Reading a nanobody interface on an SD-repeat protein B domain

A phenylalanine stands out at this site, a large aromatic side chain on strands rich in glycine and serine. The target is an SD-repeat containing protein B domain-containing protein from the FCB group of bacteria, and the binder is a nanobody. Every structure and binding verdict here comes from computation, not experiment.

Target: MNSGPSFGGTASIDGGVSVDASPWPGLAGWCVELSGPVSATAVTDASGAYLFFGLPAGTYTVCETVQPGWHQTFPTSGPTCATGFGWTTTLLEGRGNSYIDFWNLTP

Starting nanobody: EVQLVESGGGVVQPGGSLRLSCAASGSTISGYSLAWYRQAPGKQRELVALIIRSGISSSADSVKGRFTISRVNAKDTVYLQMNSLRPEDTALYYCYMSSFLRGELSEYWGQGTLVTVSS

Co-folded model of the target and the binder:
């Protein structure tokens, strides 16, 4: 769930949580956690999308919470999260960092 | 060459409305997040509104309830509907399009369109 409209900055992060198989359908209801200059949690929408709006510049770590019965297949390296790997990304003022994505499979 | 061209700016009285358009050429917008930024004289550029690939949008508190961002992917165009305009909304408004696919940033800025709110 987004924590509100702004954290006092001009940057943003968005991306998607998806099944790692064509046509890459989105996974709704997955948690994505942001840490860095500010911390926040978002929950993916019906299309598997999430958004953190109005972030200050700085370096962030983005993690997904992999749901039971699933395993993460992307990213394959990066910071270790509670479940799987995440992303480290550096935001500059006035930048939108889209496609911070996570892919998952279920046996 | 990818280009973003804004239009729709002008002079309007307080309480009035304007609709800004941003047309993309050289690329489709469907794979991008799109935003409107503004910069008033002597102030830092600020994020006004953002619409992501799925159509979810958010806007700054200062314009919430008054400005609405929308996108029409078939026309490669993003819009900003500006209602109940105030003098403090006077600024140069910029369109911005970005993608950070697999850690690779692609970003494009428009040239800006001027909005002046004065009596």

Numbering is sequential along each chain, without an antibody scheme. In the starting model, the binder's CDR2 covers the target's Leu51 and Phe53, while CDR3 runs along the target's Arg95 to Tyr99.

1. The first candidate combines S33A, S57T, S58K and L101V. In CDR1, Ser33 hydrogen-bonds to target Asp14. In CDR2, Ser57 has no stable partner and Ser58 rests on target Phe53, while Leu101 in CDR3 meets target Tyr99. Against the starting design, predicted binding is weaker. No reliable pose emerges, so the loss cannot be traced to any one substitution.

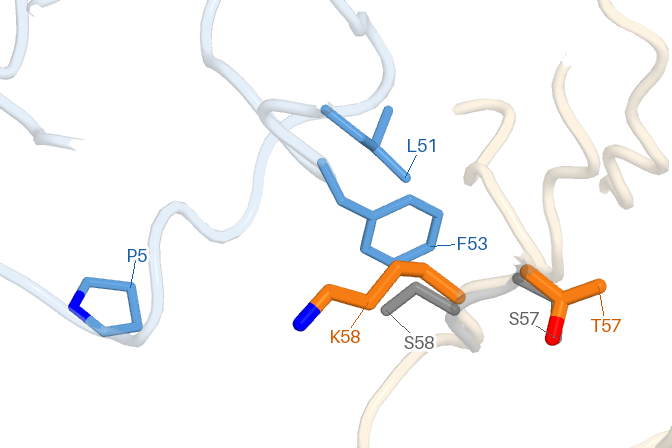
S58K and S57T near target Pro5, Leu51 and Phe53, with old side chains gray, new ones orange and target residues blue. Here and below, any dashes link polar atoms that lie close in one sampled model; only those that persist from model to model count as bonds in the text.

2. Next come I56L in CDR2 and S99I in CDR3, where Ile56 lies against target Asp45 and Ser99 against target Tyr99. This variant's predicted binding outperforms the start, and both substitutions carry forward. Leu56 now meets target Asn2 and Tyr50, while Ile99 has no lasting contact. An aromatic neighbor plausibly suits an aliphatic side chain better than a carboxylate does, though the two changes are not tested apart.

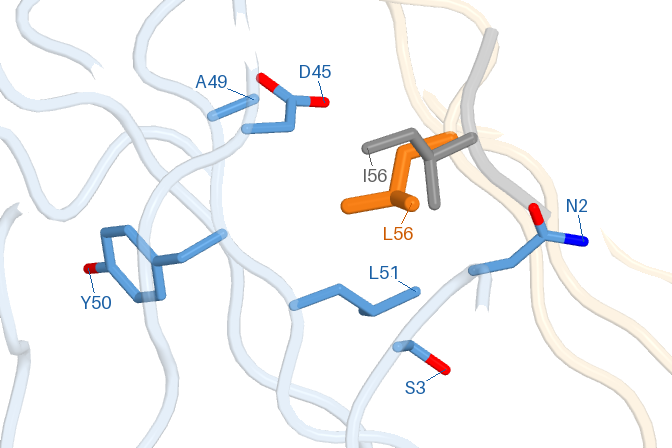
I56L with target Asn2, Asp45, Tyr50 and Leu51.

3. S58M and S98R replace the serine on target Phe53 and a CDR3 serine that grazes the target's own Ser98. The result is a predicted loss of affinity. Met58 covers target Leu51 and Phe53, and Arg98 forms a salt bridge with target Asp14. However, the pose shifts, and the binder's Gly31 and Tyr37 lose their hydrogen bonds to target Tyr99 and Thr10. Those losses may outweigh the attractive new contacts.

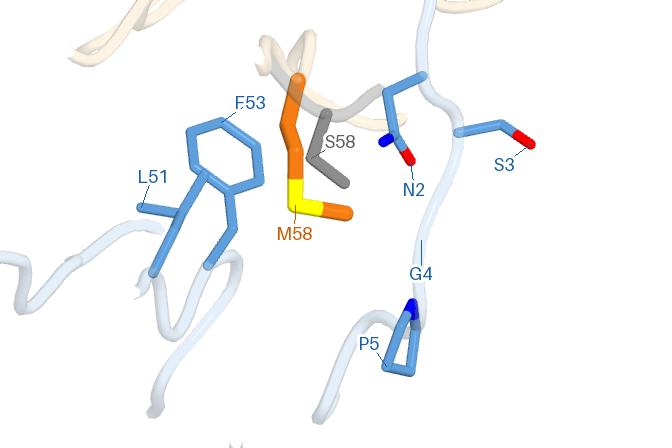
S58M with target Gly4, Pro5, Leu51 and Phe53.

4. This candidate carries I52H, L56R, S58I and L105H. In CDR2, Ile52 sits against target Asp14, Leu56 against Asn2 and Tyr50, and Ser58 against Phe53; Leu105 in CDR3 brushes target Gly96. The set likely disfavors complex formation, and strongly. The model cannot place the binder with confidence. Three aliphatic side chains become polar or charged at once, which may remove too much nonpolar packing.

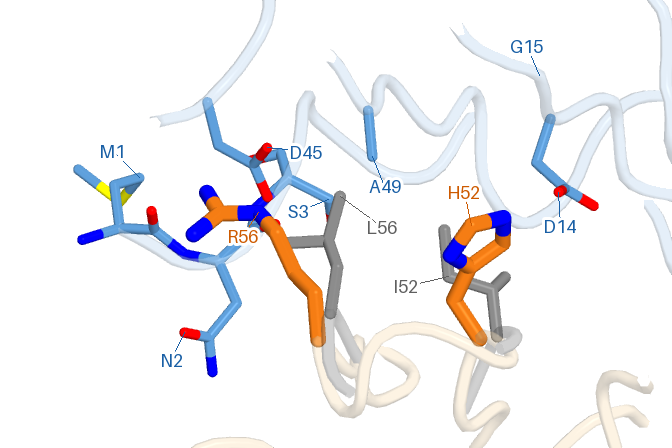
L56R and I52H laid onto the earlier design's pose, near target Asn2, Asp14, Asp45 and Ala49.

5. S57I and E107K alter a serine that skims target Asn2, Ser3 and Leu51, and a CDR3 glutamate that pairs with target Arg95. Compared with the best design so far, binding is predicted to be weaker. Ile57 finds no regular partner, Lys107 only grazes target Gly96 and Asn97, and the binder's Tyr37 loses its hydrogen bond to Thr10 on the target. Replacing a salt bridge with like charges is the natural suspect, although S57I may contribute.

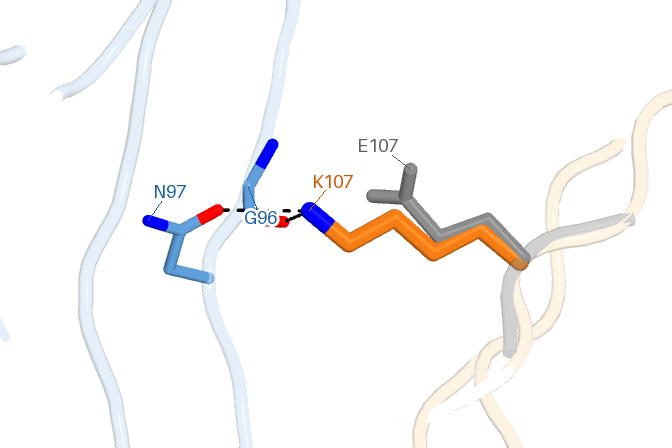
E107K near target Gly96 and Asn97, with the old binder laid onto the new pose.

6. I52F and S57R enlarge two CDR2 residues, the isoleucine against target Asp14 and the serine lightly touching Asn2, Ser3 and Leu51. In the prediction, this variant badly underperforms the best design so far. There is no dependable complex to inspect, so crowding by either side chain is only a guess.

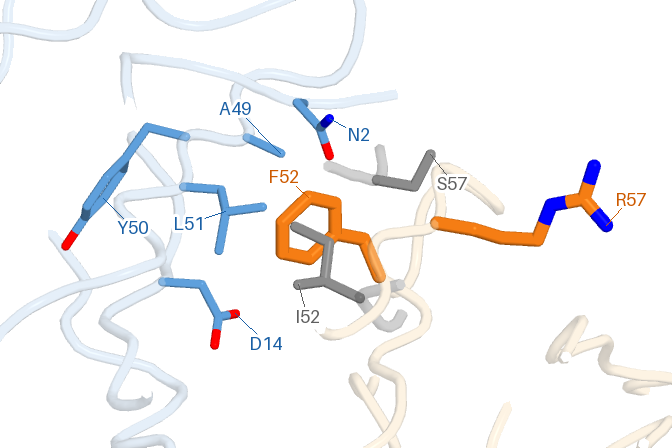
I52F and S57R near target Asn2, Asp14, Tyr50 and Leu51.

7. Here the substitutions are S54T, S58M, S59G and R102L. In CDR2, Ser54 skims target Asp45, Ser47 and Ala49, Ser58 lies on Phe53, and Ser59 just reaches that ring. Arg102 in CDR3 has no consistent contact. Predicted affinity rises, and all four are kept. Thr54 packs against target Ala49, Met58 spans Leu51 and Phe53, and Gly59 makes a backbone-to-backbone hydrogen bond with Asn2; Leu102 stays unengaged. The binder's Leu56 also gains target Ala49, and framework Ile69 gains Met1. Fuller coverage of the nonpolar patch and N-terminus probably helps, but the credit belongs to the group.

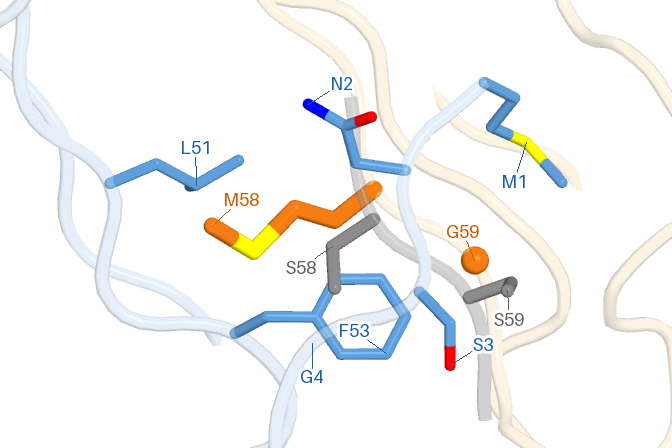
S58M and S59G with target Met1, Asn2, Leu51 and Phe53.

8. L56R and S98R change the leucine now nestled against target Ala49, Tyr50 and Leu51, and the serine that brushes target Gly96 and Ser98. Together they likely disfavor complex formation. Arg56 hydrogen-bonds to the backbone of target Val43 and Ala49 and keeps Leu51, but gives up Tyr50. Arg98 bridges to target Asp14 and hydrogen-bonds to target Ser12 and Ser98. The binder's Leu50 also lets go of target Leu51, so the polar gains may come at the expense of hydrophobic packing.

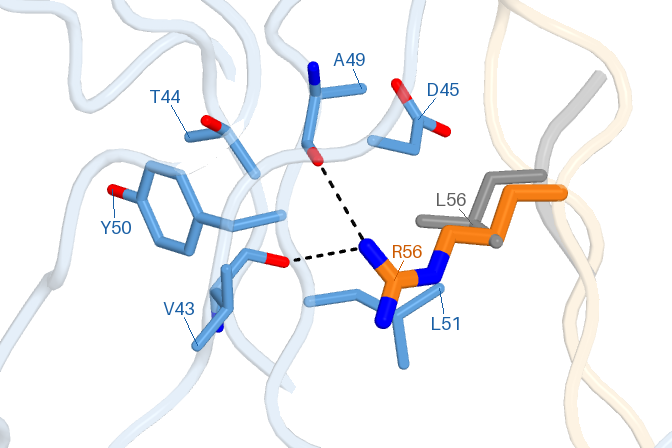
L56R with target Val43, Ala49, Tyr50 and Leu51.

9. The next set is R53K, T54I, Y96E and L105E. In CDR2, Arg53 pairs with target Asp101 and Thr54 touches Ala49. In CDR3, Tyr96 hydrogen-bonds to the backbone of target Gly94 and Gly96, and Leu105 leans on Arg95. Against the best design so far, predicted binding is far weaker. No trustworthy pose results, so the cause is unresolved. Adding acids around target Arg95 is apparently not enough to offset the rest.

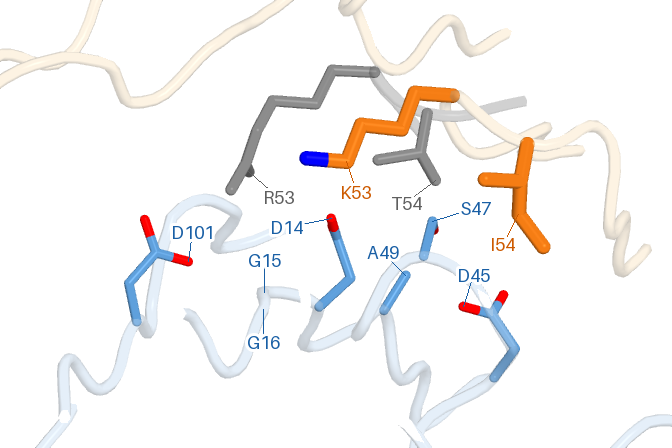
R53K and T54I near target Asp14, Asp45, Ala49 and Asp101.

10. S57T alone adds a methyl group to a residue in glancing contact with target Met1, Asn2 and Leu51. Its modelled binding underperforms the best design so far. Thr57 grazes the same residues, so the contacts do not explain the drop.

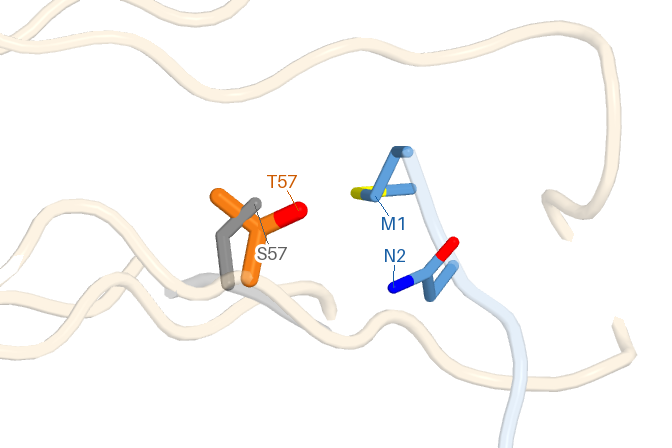
S57T beside target Met1 and Asn2.

11. L56W puts tryptophan in place of the leucine against target Ala49, Tyr50 and Leu51. The result is a large predicted loss of affinity. Trp56 keeps target Ala49 and Tyr50 but trades Leu51 for Asp45. Hydrophobicity alone seems insufficient here; a broad, rigid ring probably fits less well than leucine's compact branch.

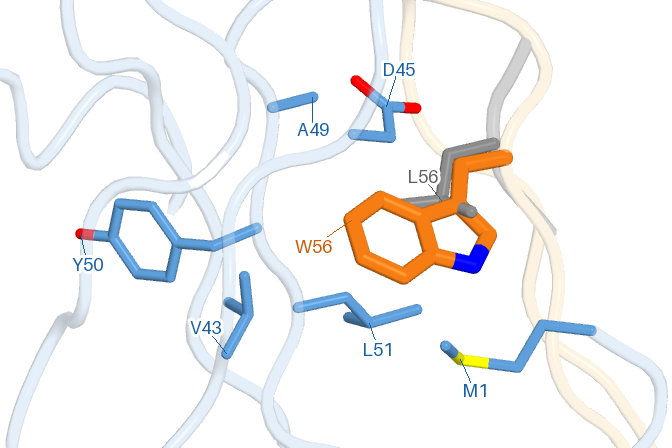
L56W with target Asp45, Ala49, Tyr50 and Leu51.

12. S98R now comes by itself, replacing the serine that hardly reaches target Gly96 and Ser98. It likely favors complex formation, and it joins the best design so far. Arg98 forms a salt bridge with target Asp14, hydrogen-bonds to target Ser12 and Ser98, and lies along Gly96 and Asn97. Its length and charge appear to suit this polar surface, outweighing lost contacts at the binder's Tyr96, Ile99 and Phe100. Candidate 8 differs only by L56R, which pins that loss on Arg56. Candidate 3 also held Arg98, but in another background and a shifted pose, so the benefit seems to depend on context.

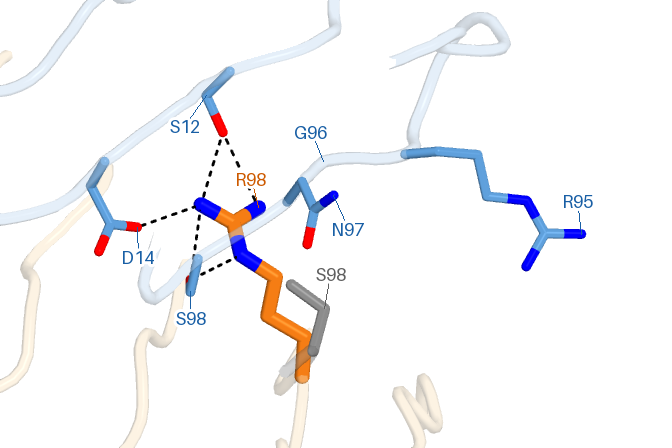
S98R with target Ser12, Asp14, Gly96, Asn97 and Ser98.

13. This candidate combines L56H, S57Y, Y96F and R98Y. Leu56 covers target Ala49, Tyr50 and Leu51, and Ser57 now shares a backbone hydrogen bond with target Asn2. Tyr96 skims target Gly94 to Gly96, while Arg98 holds its network around Asp14. Relative to the best design so far, predicted binding is much weaker. The placement becomes too uncertain to read, possibly because the nonpolar patch and the salt bridge are disturbed together.

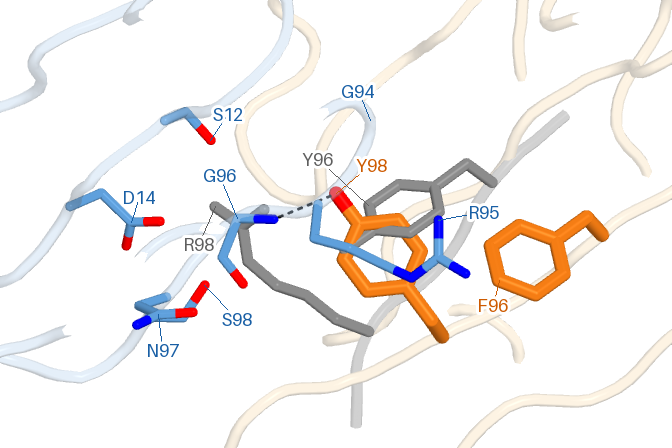
R98Y and Y96F near target Ser12, Asp14, Arg95 and Gly96.

14. S33A and L105I replace the CDR1 serine that hydrogen-bonds to target Asp14 and Ser98, and the CDR3 leucine that brushes Gly96 and Asn97. The variant is predicted to outperform the best design so far, and both substitutions stay. Ile105 packs against target Ser98, while Ala33 only skims its old partners. The binder's Ser57 also loses its bond to target Asn2. The contacts explain the gain poorly, though Ser33 may be dispensable once Arg98 engages the same target residues.

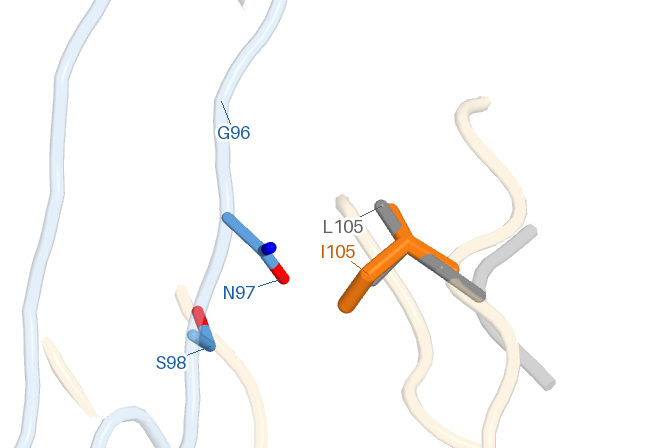
L105I with target Gly96, Asn97 and Ser98.

15. S57N and R98L change the serine grazing target Met1, Asn2 and Leu51, and the arginine bonded to target Ser12, Asp14 and Ser98. Predicted affinity falls sharply. Asn57 remains peripheral. Leu98 still lies along target Gly96 and Asn97 but can make neither the salt bridge nor the hydrogen bonds, and the binder's Glu107 loses a hydrogen bond to target Gly96. The missing polar network is the likeliest cause, though S57N is not ruled out.

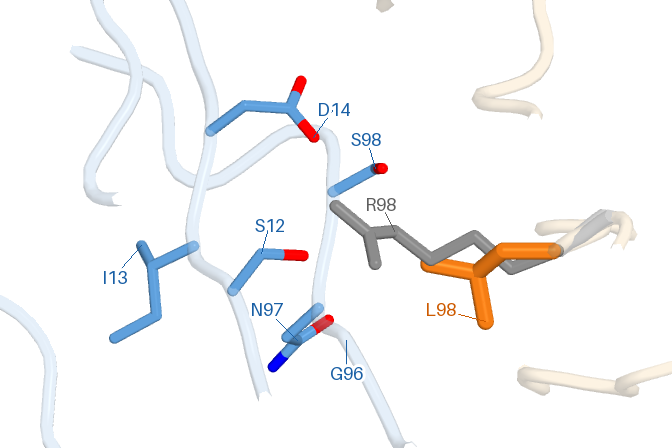
R98L with target Ser12, Asp14, Gly96 and Asn97.

16. L56H alone swaps the leucine on target Ala49, Tyr50 and Leu51 for a polar ring. It likely disfavors complex formation by a wide margin. His56 retains only target Leu51. As with arginine and tryptophan, the replacement covers just part of the patch, suggesting that both shape and nonpolar character matter.

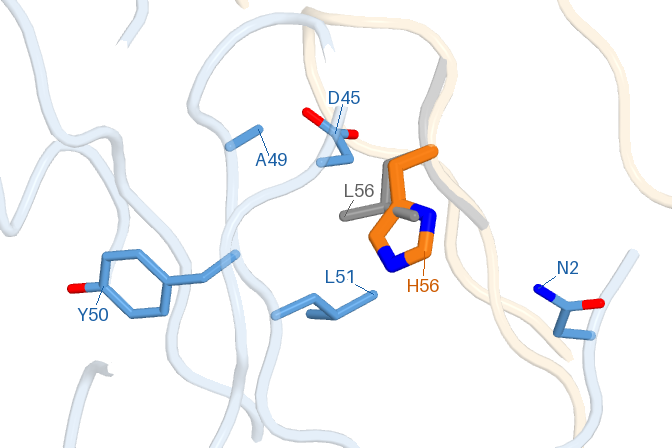
L56H with target Ala49, Tyr50 and Leu51.

17. L50F and F100V change the CDR2 leucine on target Leu51 and Phe53, and the CDR3 phenylalanine on target Tyr99. Versus the best design so far, binding is predicted to be far weaker. The model settles on no convincing arrangement. Crowding at position 50 and lost aromatic packing at position 100 are both plausible, and cannot be separated.

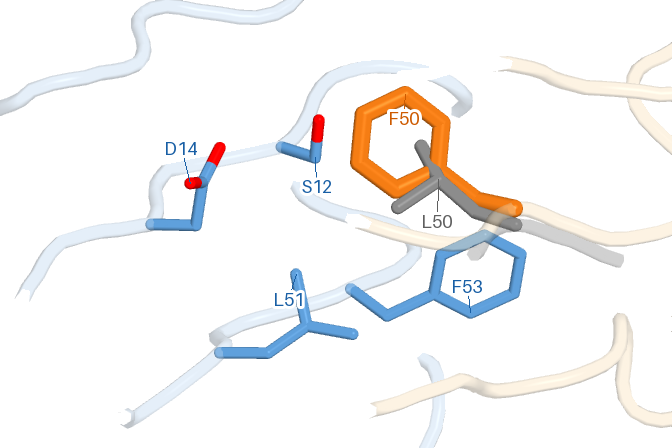
L50F near target Ser12, Asp14, Leu51 and Phe53.

The overall best is candidate 14, carrying S33A, S54T, I56L, S58M, S59G, S98R, S99I, R102L and L105I. Its modelled interface is confident, and its predicted binding is far better than the start's.

Final nanobody: EVQLVESGGGVVQPGGSLRLSCAASGSTISGYALAWYRQAPGKQRELVALIIRTGLSMGADSVKGRFTISRVNAKDTVYLQMNSLRPEDTALYYCYMRIFLLGEISEYWGQGTLVTVSS

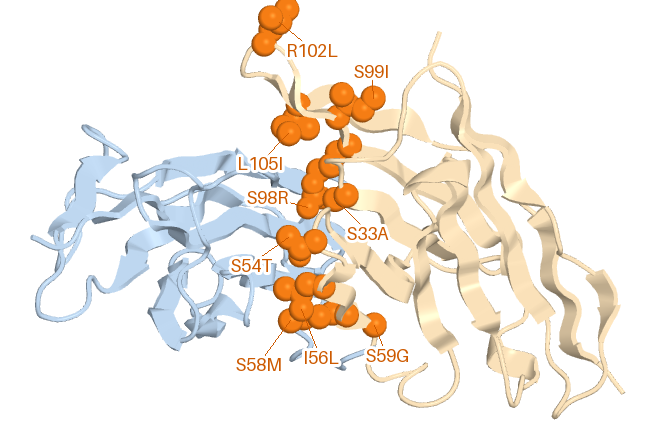
The final complex, with the target pale blue, the binder pale orange and side chains that differ from the start as orange spheres.

The predictions favor a binder that covers the target's Ala49, Tyr50, Leu51 and Phe53 with medium-sized nonpolar side chains. Leu56 has the clearest support, accompanied by Leu50, Ile52, Thr54 and Met58. Next to these, Gly59 pairs with the backbone of target Asn2.

On the polar side, they favor complementary charges: Arg98 reaching target Asp14 and the neighboring serines, Arg53 bridging target Asp14 and Asp101, and Glu107 facing target Arg95. Of these, only Arg98 is tested alone. The binder's Phe100 on target Tyr99, and framework Tyr37 and Leu47 around target Thr10, round out the modelled interface.

The predictions argue against arginine, histidine or tryptophan at binder position 56, and against replacing Ser57, where even threonine loses ground. Combined substitutions also caution against rings at positions 50 and 52, a positive charge at 107, and giving up the arginine at 98.